Researcher: This site combines a nonpolar patch of helix and strand with a scattering of acidic side chains. How does a binder cover the one while accommodating the other? The target is a DUF6894 domain-containing protein from an unclassified Sphingomonas, and the binder is a nanobody.

Target sequence: MTIYFFNIIEGDEYISDLEGIDCSDLAAVQKAAIAGASGLIAEAMKKGEQDYRGRFEVADERGATVLSLAFACPITIKIIPPLAKES

Starting binder: QVQLQESGGGLEQPGGSLRLSCATSGVTSGILALGWYRQAPGKQRELVATFKGIRNIDYADFVEGRFTISRDNAKNTVYLQMNGLRPEDTAVYYCHARRLNFEKYSVEHYWGQGTQVTVSS

Structure prediction before any mutation:
Amino acid sequence: MTIYFFNIIEGDEYISDLEGIDCSDLAAVQKAAIAGASGLIAEAMKKGEQDYRGRFEVADERGATVLSLAFACPITIKIIPPLAKES
Amino acid sequence: QVQLQESGGGLEQPGGSLRLSCATSGVTSGILALGWYRQAPGKQRELVATFKGIRNIDYADFVEGRFTISRDNAKNTVYLQMNGLRPEDTAVYYCHARRLNFEKYSVEHYWGQGTQVTVSS
Repeated sequence: MTIYFFNIIEGDEYISDLEGIDCSDLAAVQKAAIAGASGLIAEAMKKGEQDYRGRFEVADERGATVLSLAFACPITIKIIPPLAKES
Repeated sequence: QVQLQESGGGLEQPGGSLRLSCATSGVTSGILALGWYRQAPGKQRELVATFKGIRNIDYADFVEGRFTISRDNAKNTVYLQMNGLRPEDTAVYYCHARRLNFEKYSVEHYWGQGTQVTVSS
């Protein structure tokens, strides 16, 4: 288990991970970054945003980047009219 | 689970000062933002000032340089120094945290109970 810092670039904002997360290996780091991205996208959808884009820059305790994961998600929600009666 | 406890509110005269404190406890991993919102009666809750990460700070335009947000990481506490208070600053002030929960794949928003700030002559 090693501590990794999941820093986020969100728009023009660089957000440093203050505490870090214990992960067993780099596969676990990738899985956590993907999970984090899904959470950020879900928040954007709940707020009614039409897209969300971001990037993780995951660093080890030495500050070395071990994963850079970019994501972008267009969000479209449309109300579909009820089915019309056939005539 | 992030727990937020505000203190430091009260009654002041126009032009006066107050310092609000917010103690944080519980799980602090994944914190994306930590700061202050306010809500006056009959109005929507609005941003006052917030940290985004370690050094980035957003202030609302109405702050106009009168308020300063700061933090003491050794005490797990964020502060709002409020100077030049005006009657329109009267509101309940809430500490707020935005946290990414990697276990639940969700962004969570945490709010304190609020502290009343009242500015009147």

Modeller: The structures and outcomes here all come from computation, with nothing measured by experiment. Numbering runs sequentially along each chain, without an antibody scheme. Each design makes substitutions in the incumbent, the best binder so far, and is compared with it.

Researcher: What happens with leucine 100 to tryptophan? That CDR3 leucine rests against the target's Gly36, Gly39, Leu40 and Phe56.

Modeller: Computed binding drops sharply, and the complex cannot be placed reliably. The indole is probably too bulky for the space beside the helix. The starting binder stays.

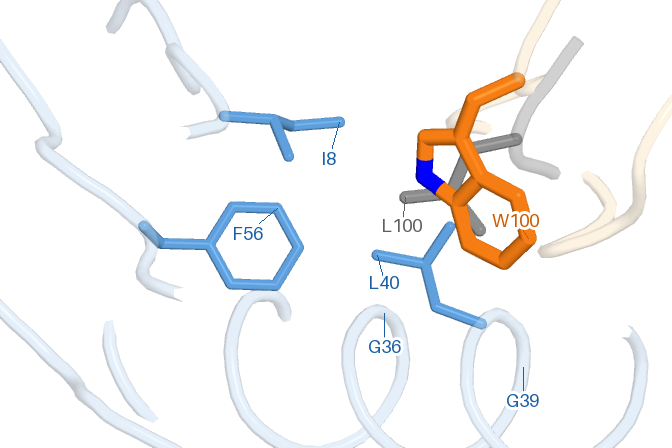
Leucine 100 to tryptophan near the target's Gly36, Leu40 and Phe56, with the old side chain gray, the new one orange and target residues blue. In every panel, a dashed line is a polar contact in that particular model; the text counts only contacts that most of the models share.

Researcher: In CDR1, Leu32 only grazes the target's Ile8, Ile15 and Leu40. What about leucine 32 to isoleucine?

Modeller: Computed binding holds level, so the incumbent remains. The isoleucine settles against the target's Ile15, but contacts with its Glu10 and Glu13 lapse elsewhere, perhaps cancelling any gain.

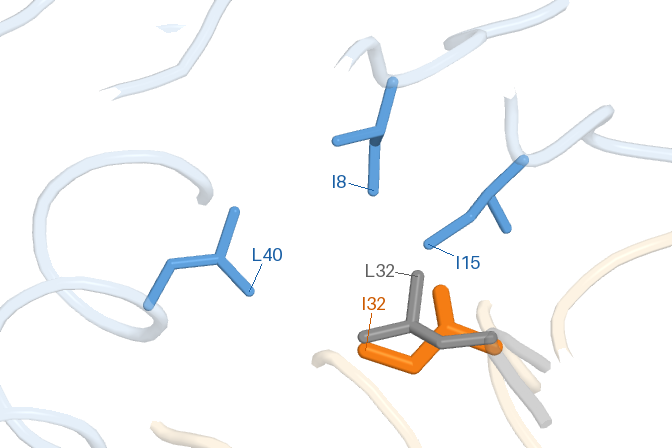
Leucine 32 to isoleucine beside the target's Ile8, Ile15 and Leu40.

Researcher: And valine 107 to proline, where CDR3 meets the target's Leu40 and Glu43?

Modeller: Computed binding goes down, and valine stays. Proline keeps those neighbours and adds Gly39, but CDR2 loses contacts with the target's Tyr14 and Leu18. Its constrained backbone may shift how the whole nanobody sits.

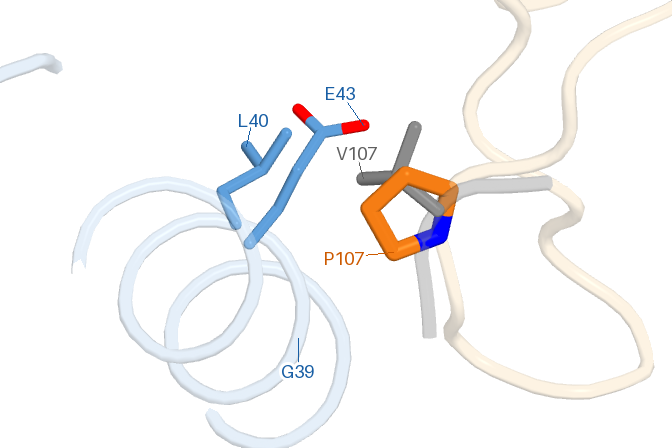
Valine 107 to proline near the target's Gly39, Leu40 and Glu43.

Researcher: Take arginine 98 to lysine, leucine 100 to asparagine and valine 107 to tyrosine together. The arginine forms salt bridges with the target's Glu10 and Glu43, while the others flank its Leu40.

Modeller: The combination is dropped after a steep fall in computed binding, with no dependable pose. A polar amide on a nonpolar patch is a plausible cause, but any of these substitutions could contribute.

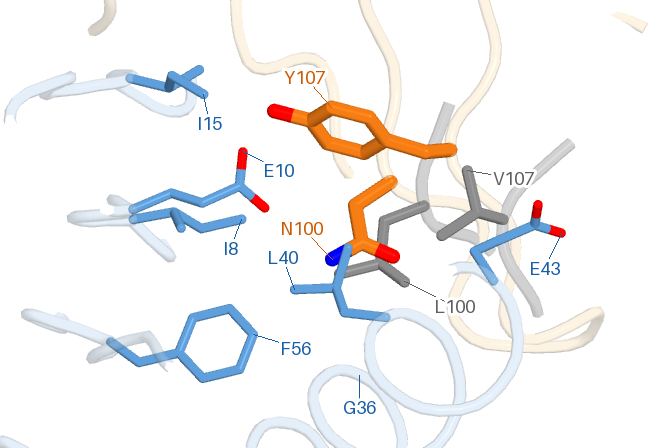
Leucine 100 to asparagine and valine 107 to tyrosine, with the target's Gly36, Leu40, Glu43 and Phe56.

Researcher: Gly30 in CDR1 just brushes the target's Asp17. What does glycine 30 to glutamine do?

Modeller: Computed binding goes up, making this the incumbent. Glutamine lies against that aspartate and hydrogen-bonds to the backbone of the target's Phe6. Reaching polar groups that glycine cannot seems to outweigh a lost bond between the binder's Thr28 and the target's Glu19.

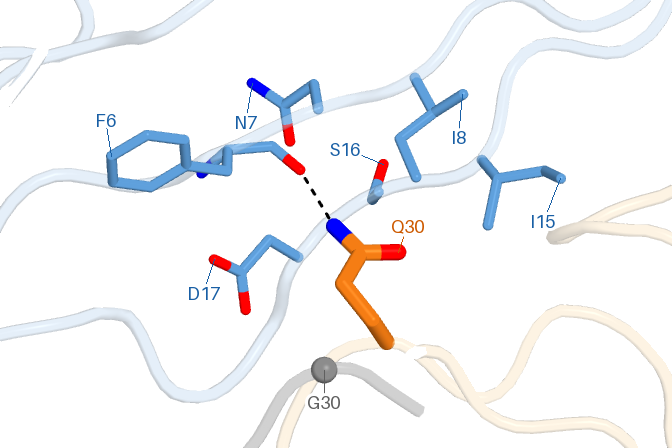
Glycine 30 to glutamine near the target's Phe6 and Asp17.

Researcher: How about isoleucine 54 to leucine, leucine 100 to tyrosine and serine 106 to arginine? On the target, the isoleucine contacts Ser16, the leucine covers Gly36, Leu40 and Phe56, and the serine skims Gly39.

Modeller: Together they send computed binding down, and none is kept. Tyrosine hydrogen-bonds to the target's helix backbone, but the new leucine and arginine make only glancing contact. The binder's Arg98 also loses its salt bridge to the target's Glu10 and sits near the target's like-charged Lys47. That may be the cost, though no single substitution can be blamed.

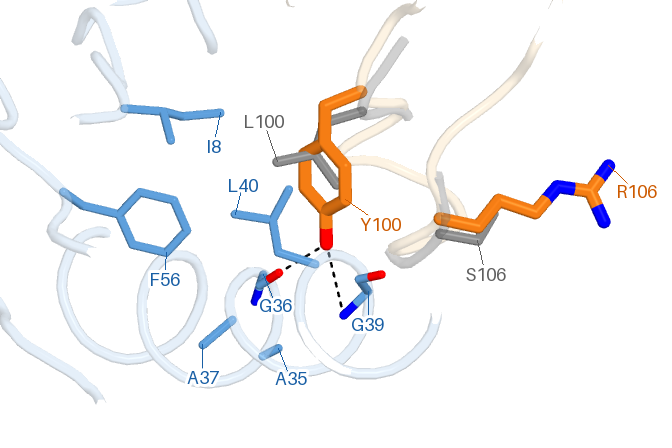
Leucine 100 to tyrosine and serine 106 to arginine, with the target's Ile8, Gly36, Gly39 and Leu40.

Researcher: Asn101 in CDR3 has no lasting contact with the target. Does asparagine 101 to aspartate matter?

Modeller: Computed binding is essentially unchanged, and asparagine stays. Aspartate finds no partner either, so its charge is presumably left in solvent.

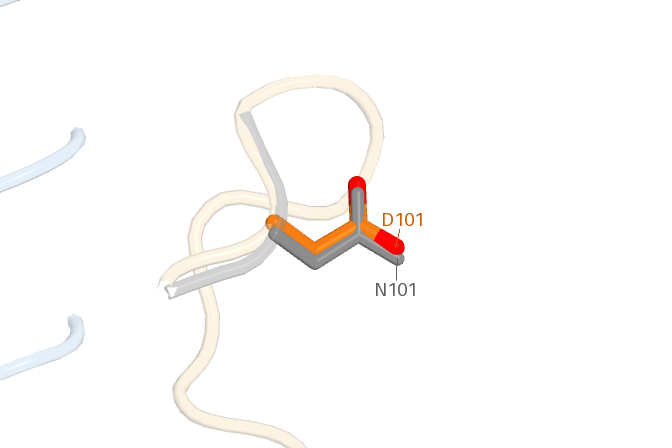
Asparagine 101 to aspartate, with no target residue close enough to draw.

Researcher: Consider leucine 32 to isoleucine, isoleucine 54 to glycine and phenylalanine 102 to tyrosine. The leucine now touches the target's Ile15 and the isoleucine its Ser16. The CDR3 phenylalanine sits among the target's Phe6, Ile21, Ala32, Gly36 and Phe56.

Modeller: Computed binding rises greatly, and all three enter the incumbent. Ile32 and Tyr102 keep their predecessors' neighbours, while Gly54 hydrogen-bonds backbone to backbone with the target's Ser16. The binder's Lys52 also gains a salt bridge to the target's Glu13. Removing a side chain may let CDR2 approach more closely, but this design alone cannot divide the credit.

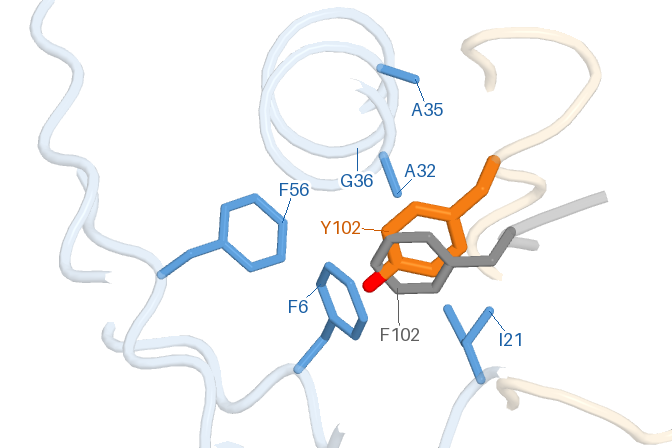
Phenylalanine 102 to tyrosine among the target's Phe6, Ile21, Ala32, Gly36 and Phe56.

Researcher: What of serine 29 to methionine, glutamine 30 to lysine and tyrosine 102 to leucine? The serine grazes the target's Glu19, the glutamine now hydrogen-bonds with its Asp17, Glu19 and Gly20, and the tyrosine occupies that nonpolar pocket.

Modeller: Computed binding goes down a long way, with no trustworthy pose, so the incumbent stands. Losing the amide's bonds or the ring's packing could explain it, but the effects cannot be separated.

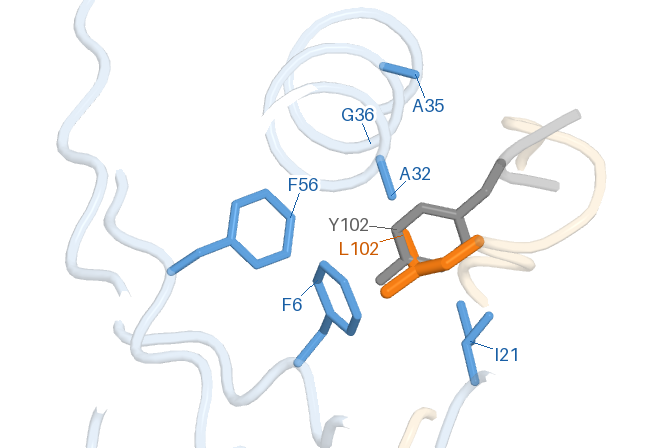
Tyrosine 102 to leucine near the target's Phe6, Ile21 and Phe56.

Researcher: Asp58 in CDR2 lies close to the target's Glu13. What follows from aspartate 58 to lysine?

Modeller: Up goes computed binding, and lysine is carried forward. It forms a salt bridge with that glutamate, so repulsion has apparently become attraction. The binder's Asn56 also comes to rest against the target's Tyr14.

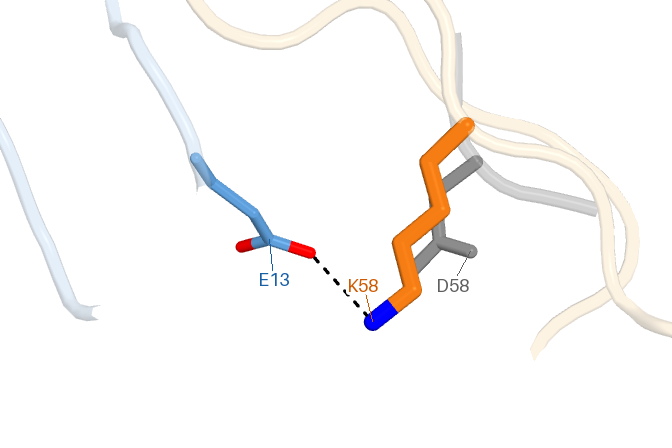
Aspartate 58 to lysine beside the target's Glu13.

Researcher: And isoleucine 32 to tyrosine, at the contact with the target's Ile15?

Modeller: There is a large drop in computed binding, so isoleucine stays. The ring meets the target's Leu40 instead, and the binder loses hydrogen bonds to the target's Ser16 and Asp17. The extra bulk probably pushes neighbouring loops out of position.

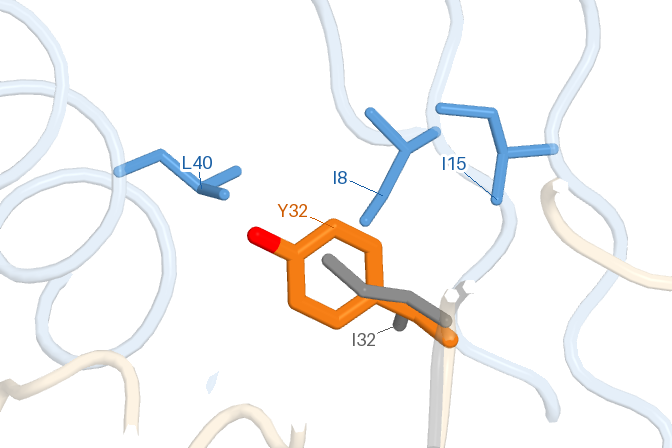
Isoleucine 32 to tyrosine near the target's Ile8, Ile15 and Leu40.

Researcher: Gly53 in CDR2 lightly touches the target's Ile15 and Ser16. What about glycine 53 to alanine?

Modeller: Computed binding falls steeply, and glycine is retained. Alanine makes only faint contact, while the binder's Gly54 and Arg55 lose their backbone hydrogen bonds to the target's Ser16. Even a methyl group seems to disturb the loop's shape or close approach.

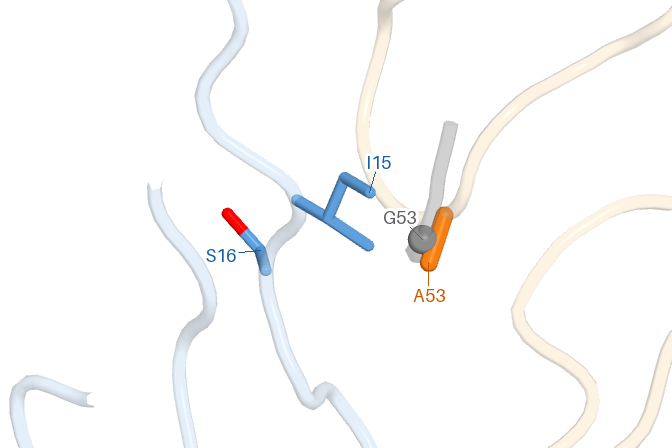
Glycine 53 to alanine beside the target's Ile15 and Ser16.

Researcher: Suppose we combine isoleucine 32 to tyrosine, lysine 52 to phenylalanine and histidine 109 to phenylalanine. The old residues respectively touch the target's Ile15, pair with its Glu13 and hydrogen-bond to its Glu43.

Modeller: Computed binding goes far down, no credible pose emerges, and the set is discarded. The tyrosine is already costly alone, so the phenylalanines' share is unknown, though neither could replace a polar bond to glutamate.

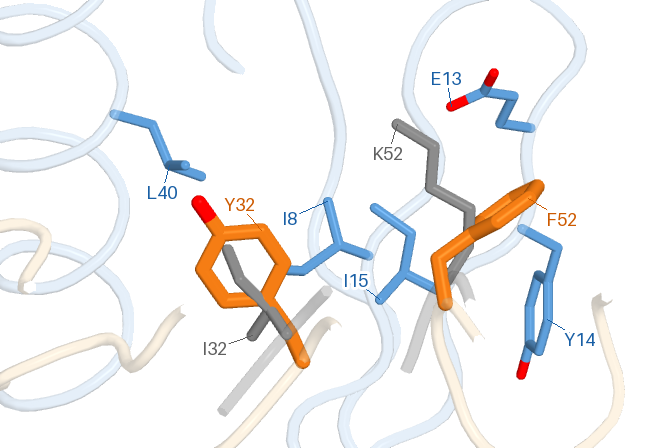
Lysine 52 to phenylalanine and isoleucine 32 to tyrosine, with the target's Glu13, Ile15 and Leu40.

Researcher: How does tyrosine 102 to asparagine fare, in the pocket lined by the target's Phe6, Ile21 and Phe56?

Modeller: It takes computed binding down heavily and is not kept. Asparagine hydrogen-bonds to the backbone of the target's Ala32, but the ring's packing is gone, as are hydrogen bonds from the binder's Gln30. A small polar group likely leaves the pocket underfilled.

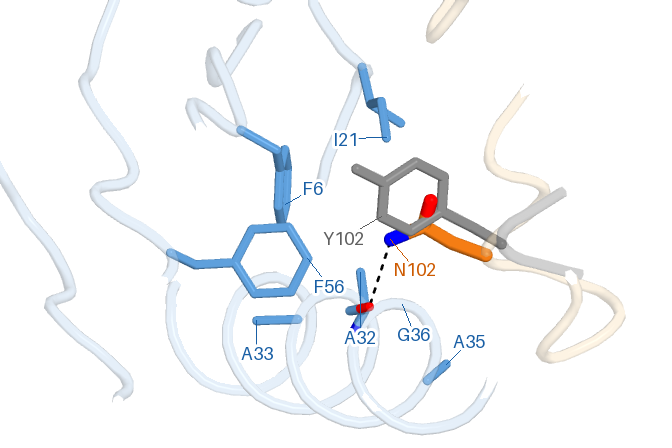
Tyrosine 102 to asparagine near the target's Phe6, Ile21, Ala32 and Phe56.

Researcher: And tyrosine 102 to phenylalanine, in the same pocket?

Modeller: Computed binding goes down, though less drastically, and tyrosine stays. Phenylalanine touches the same target residues. The hydroxyl therefore appears to help, but the contacts do not show how.

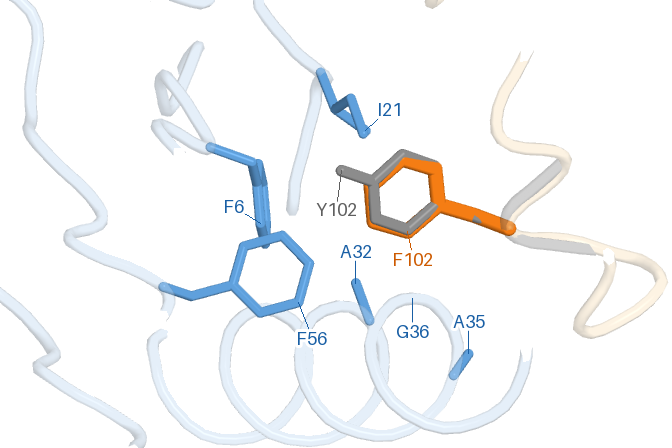
Tyrosine 102 to phenylalanine among the target's Phe6, Ile21, Gly36 and Phe56.

Researcher: Tyr105 in CDR3 leans on the target's Ala35. What does tyrosine 105 to asparagine do?

Modeller: Computed binding stays about where it is, and so does the incumbent. Asparagine keeps that contact and adds a backbone-to-backbone hydrogen bond with the target's Gly39. The ring appears dispensable here.

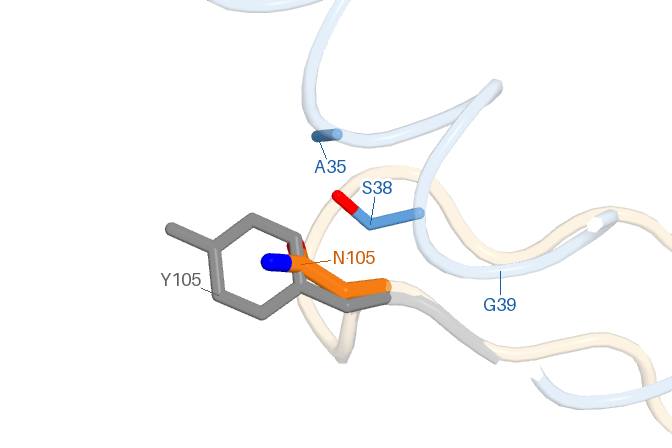
Tyrosine 105 to asparagine near the target's Ala35, Ser38 and Gly39.

Researcher: What about arginine 98 to tyrosine, at the salt bridges with the target's Glu10 and Glu43?

Modeller: Computed binding declines sharply, so arginine remains. Tyrosine merely lies against the target's Glu43, and binder contacts with its Tyr14 and Ile15 also disappear. A neutral ring presumably cannot stand in for a positive charge between carboxylates.

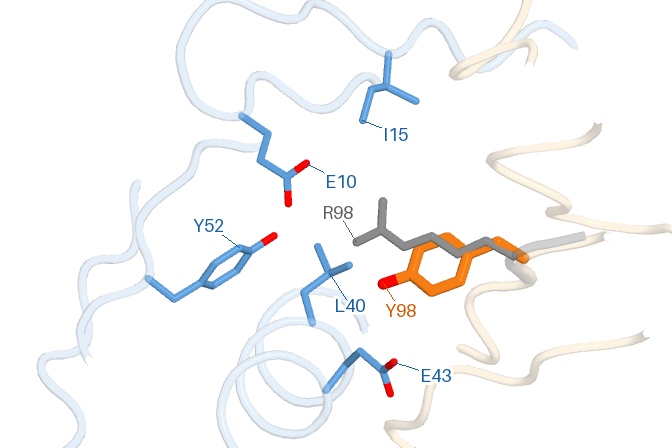
Arginine 98 to tyrosine near the target's Glu10 and Glu43.

Researcher: Gly54 bonds through its backbone to the target's Ser16. What happens with glycine 54 to isoleucine?

Modeller: Computed binding goes down by a wide margin, and glycine stays. Isoleucine reaches the target's Leu18, but the bonds to its Ser16 vanish, including that from the binder's Arg55. This reversal suggests that glycine contributes to the earlier combined gain by allowing backbone pairing.

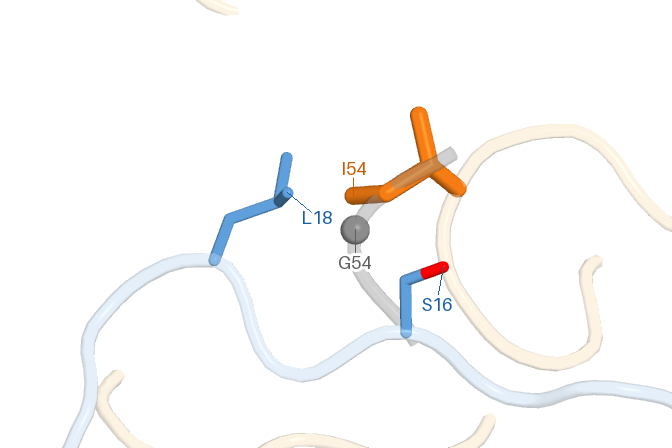
Glycine 54 to isoleucine beside the target's Ser16 and Leu18.

Researcher: And tyrosine 105 to glutamine, against the target's Ala35?

Modeller: No appreciable change appears in computed binding, and tyrosine is kept. Like asparagine, glutamine preserves the contact and bonds through its backbone to the target's Gly39, so side-chain identity seems to matter little among these residues.

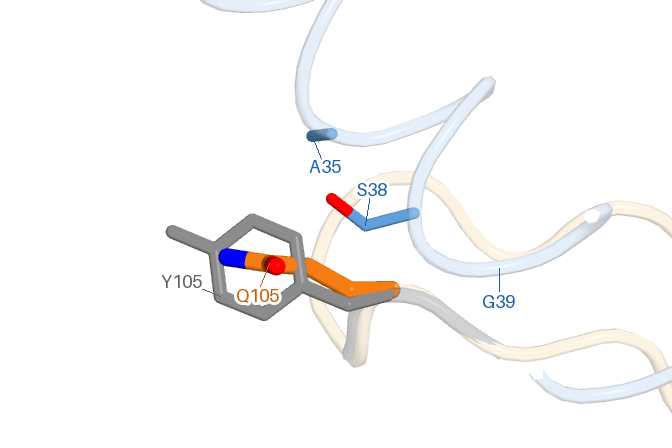
Tyrosine 105 to glutamine near the target's Ala35, Ser38 and Gly39.

Researcher: Which design is best overall?

Modeller: The one carrying glycine 30 to glutamine, leucine 32 to isoleucine, isoleucine 54 to glycine, aspartate 58 to lysine and phenylalanine 102 to tyrosine. Its computed binding is far above the starting binder's, and its interface is predicted with confidence.

Final binder: QVQLQESGGGLEQPGGSLRLSCATSGVTSQIIALGWYRQAPGKQRELVATFKGGRNIKYADFVEGRFTISRDNAKNTVYLQMNGLRPEDTAVYYCHARRLNYEKYSVEHYWGQGTQVTVSS

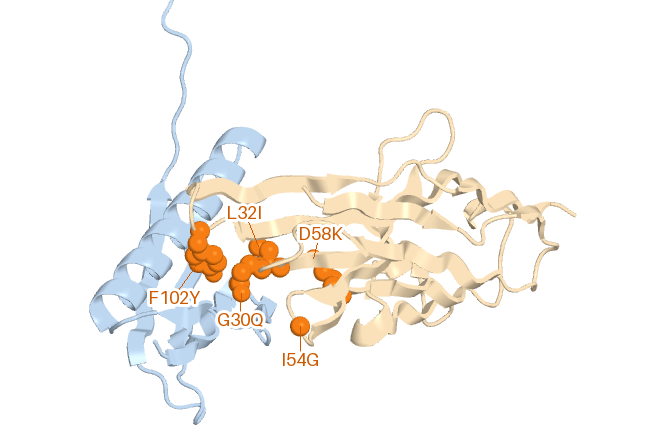
The whole final complex, with the target pale blue, the binder pale orange and side chains that differ from the start as orange spheres.

Researcher: So what does this target want from a binder?

Modeller: The predictions favor an aromatic ring at binder position 102, tyrosine ahead of phenylalanine, in the pocket around the target's Phe6, Ile21 and Phe56. Moderate aliphatic side chains suit binder positions 32, 100 and 107. The acidic surroundings call for positive charge: the binder's Arg98 against the target's Glu10 and Glu43, and its Lys58, alongside Lys52, against the target's Glu13.

They also favor glycines at binder positions 53 and 54, for backbone bonding to the target's Ser16, and glutamine at 30, beside the target's Asp17. Binder positions 101 and 105 tolerate the substitutions tried. The predictions argue against bulky rings at 32 or 100, proline at 107, added side chains at 53 or 54, a small polar residue at 102, an acid at 58 and loss of the charge at 98.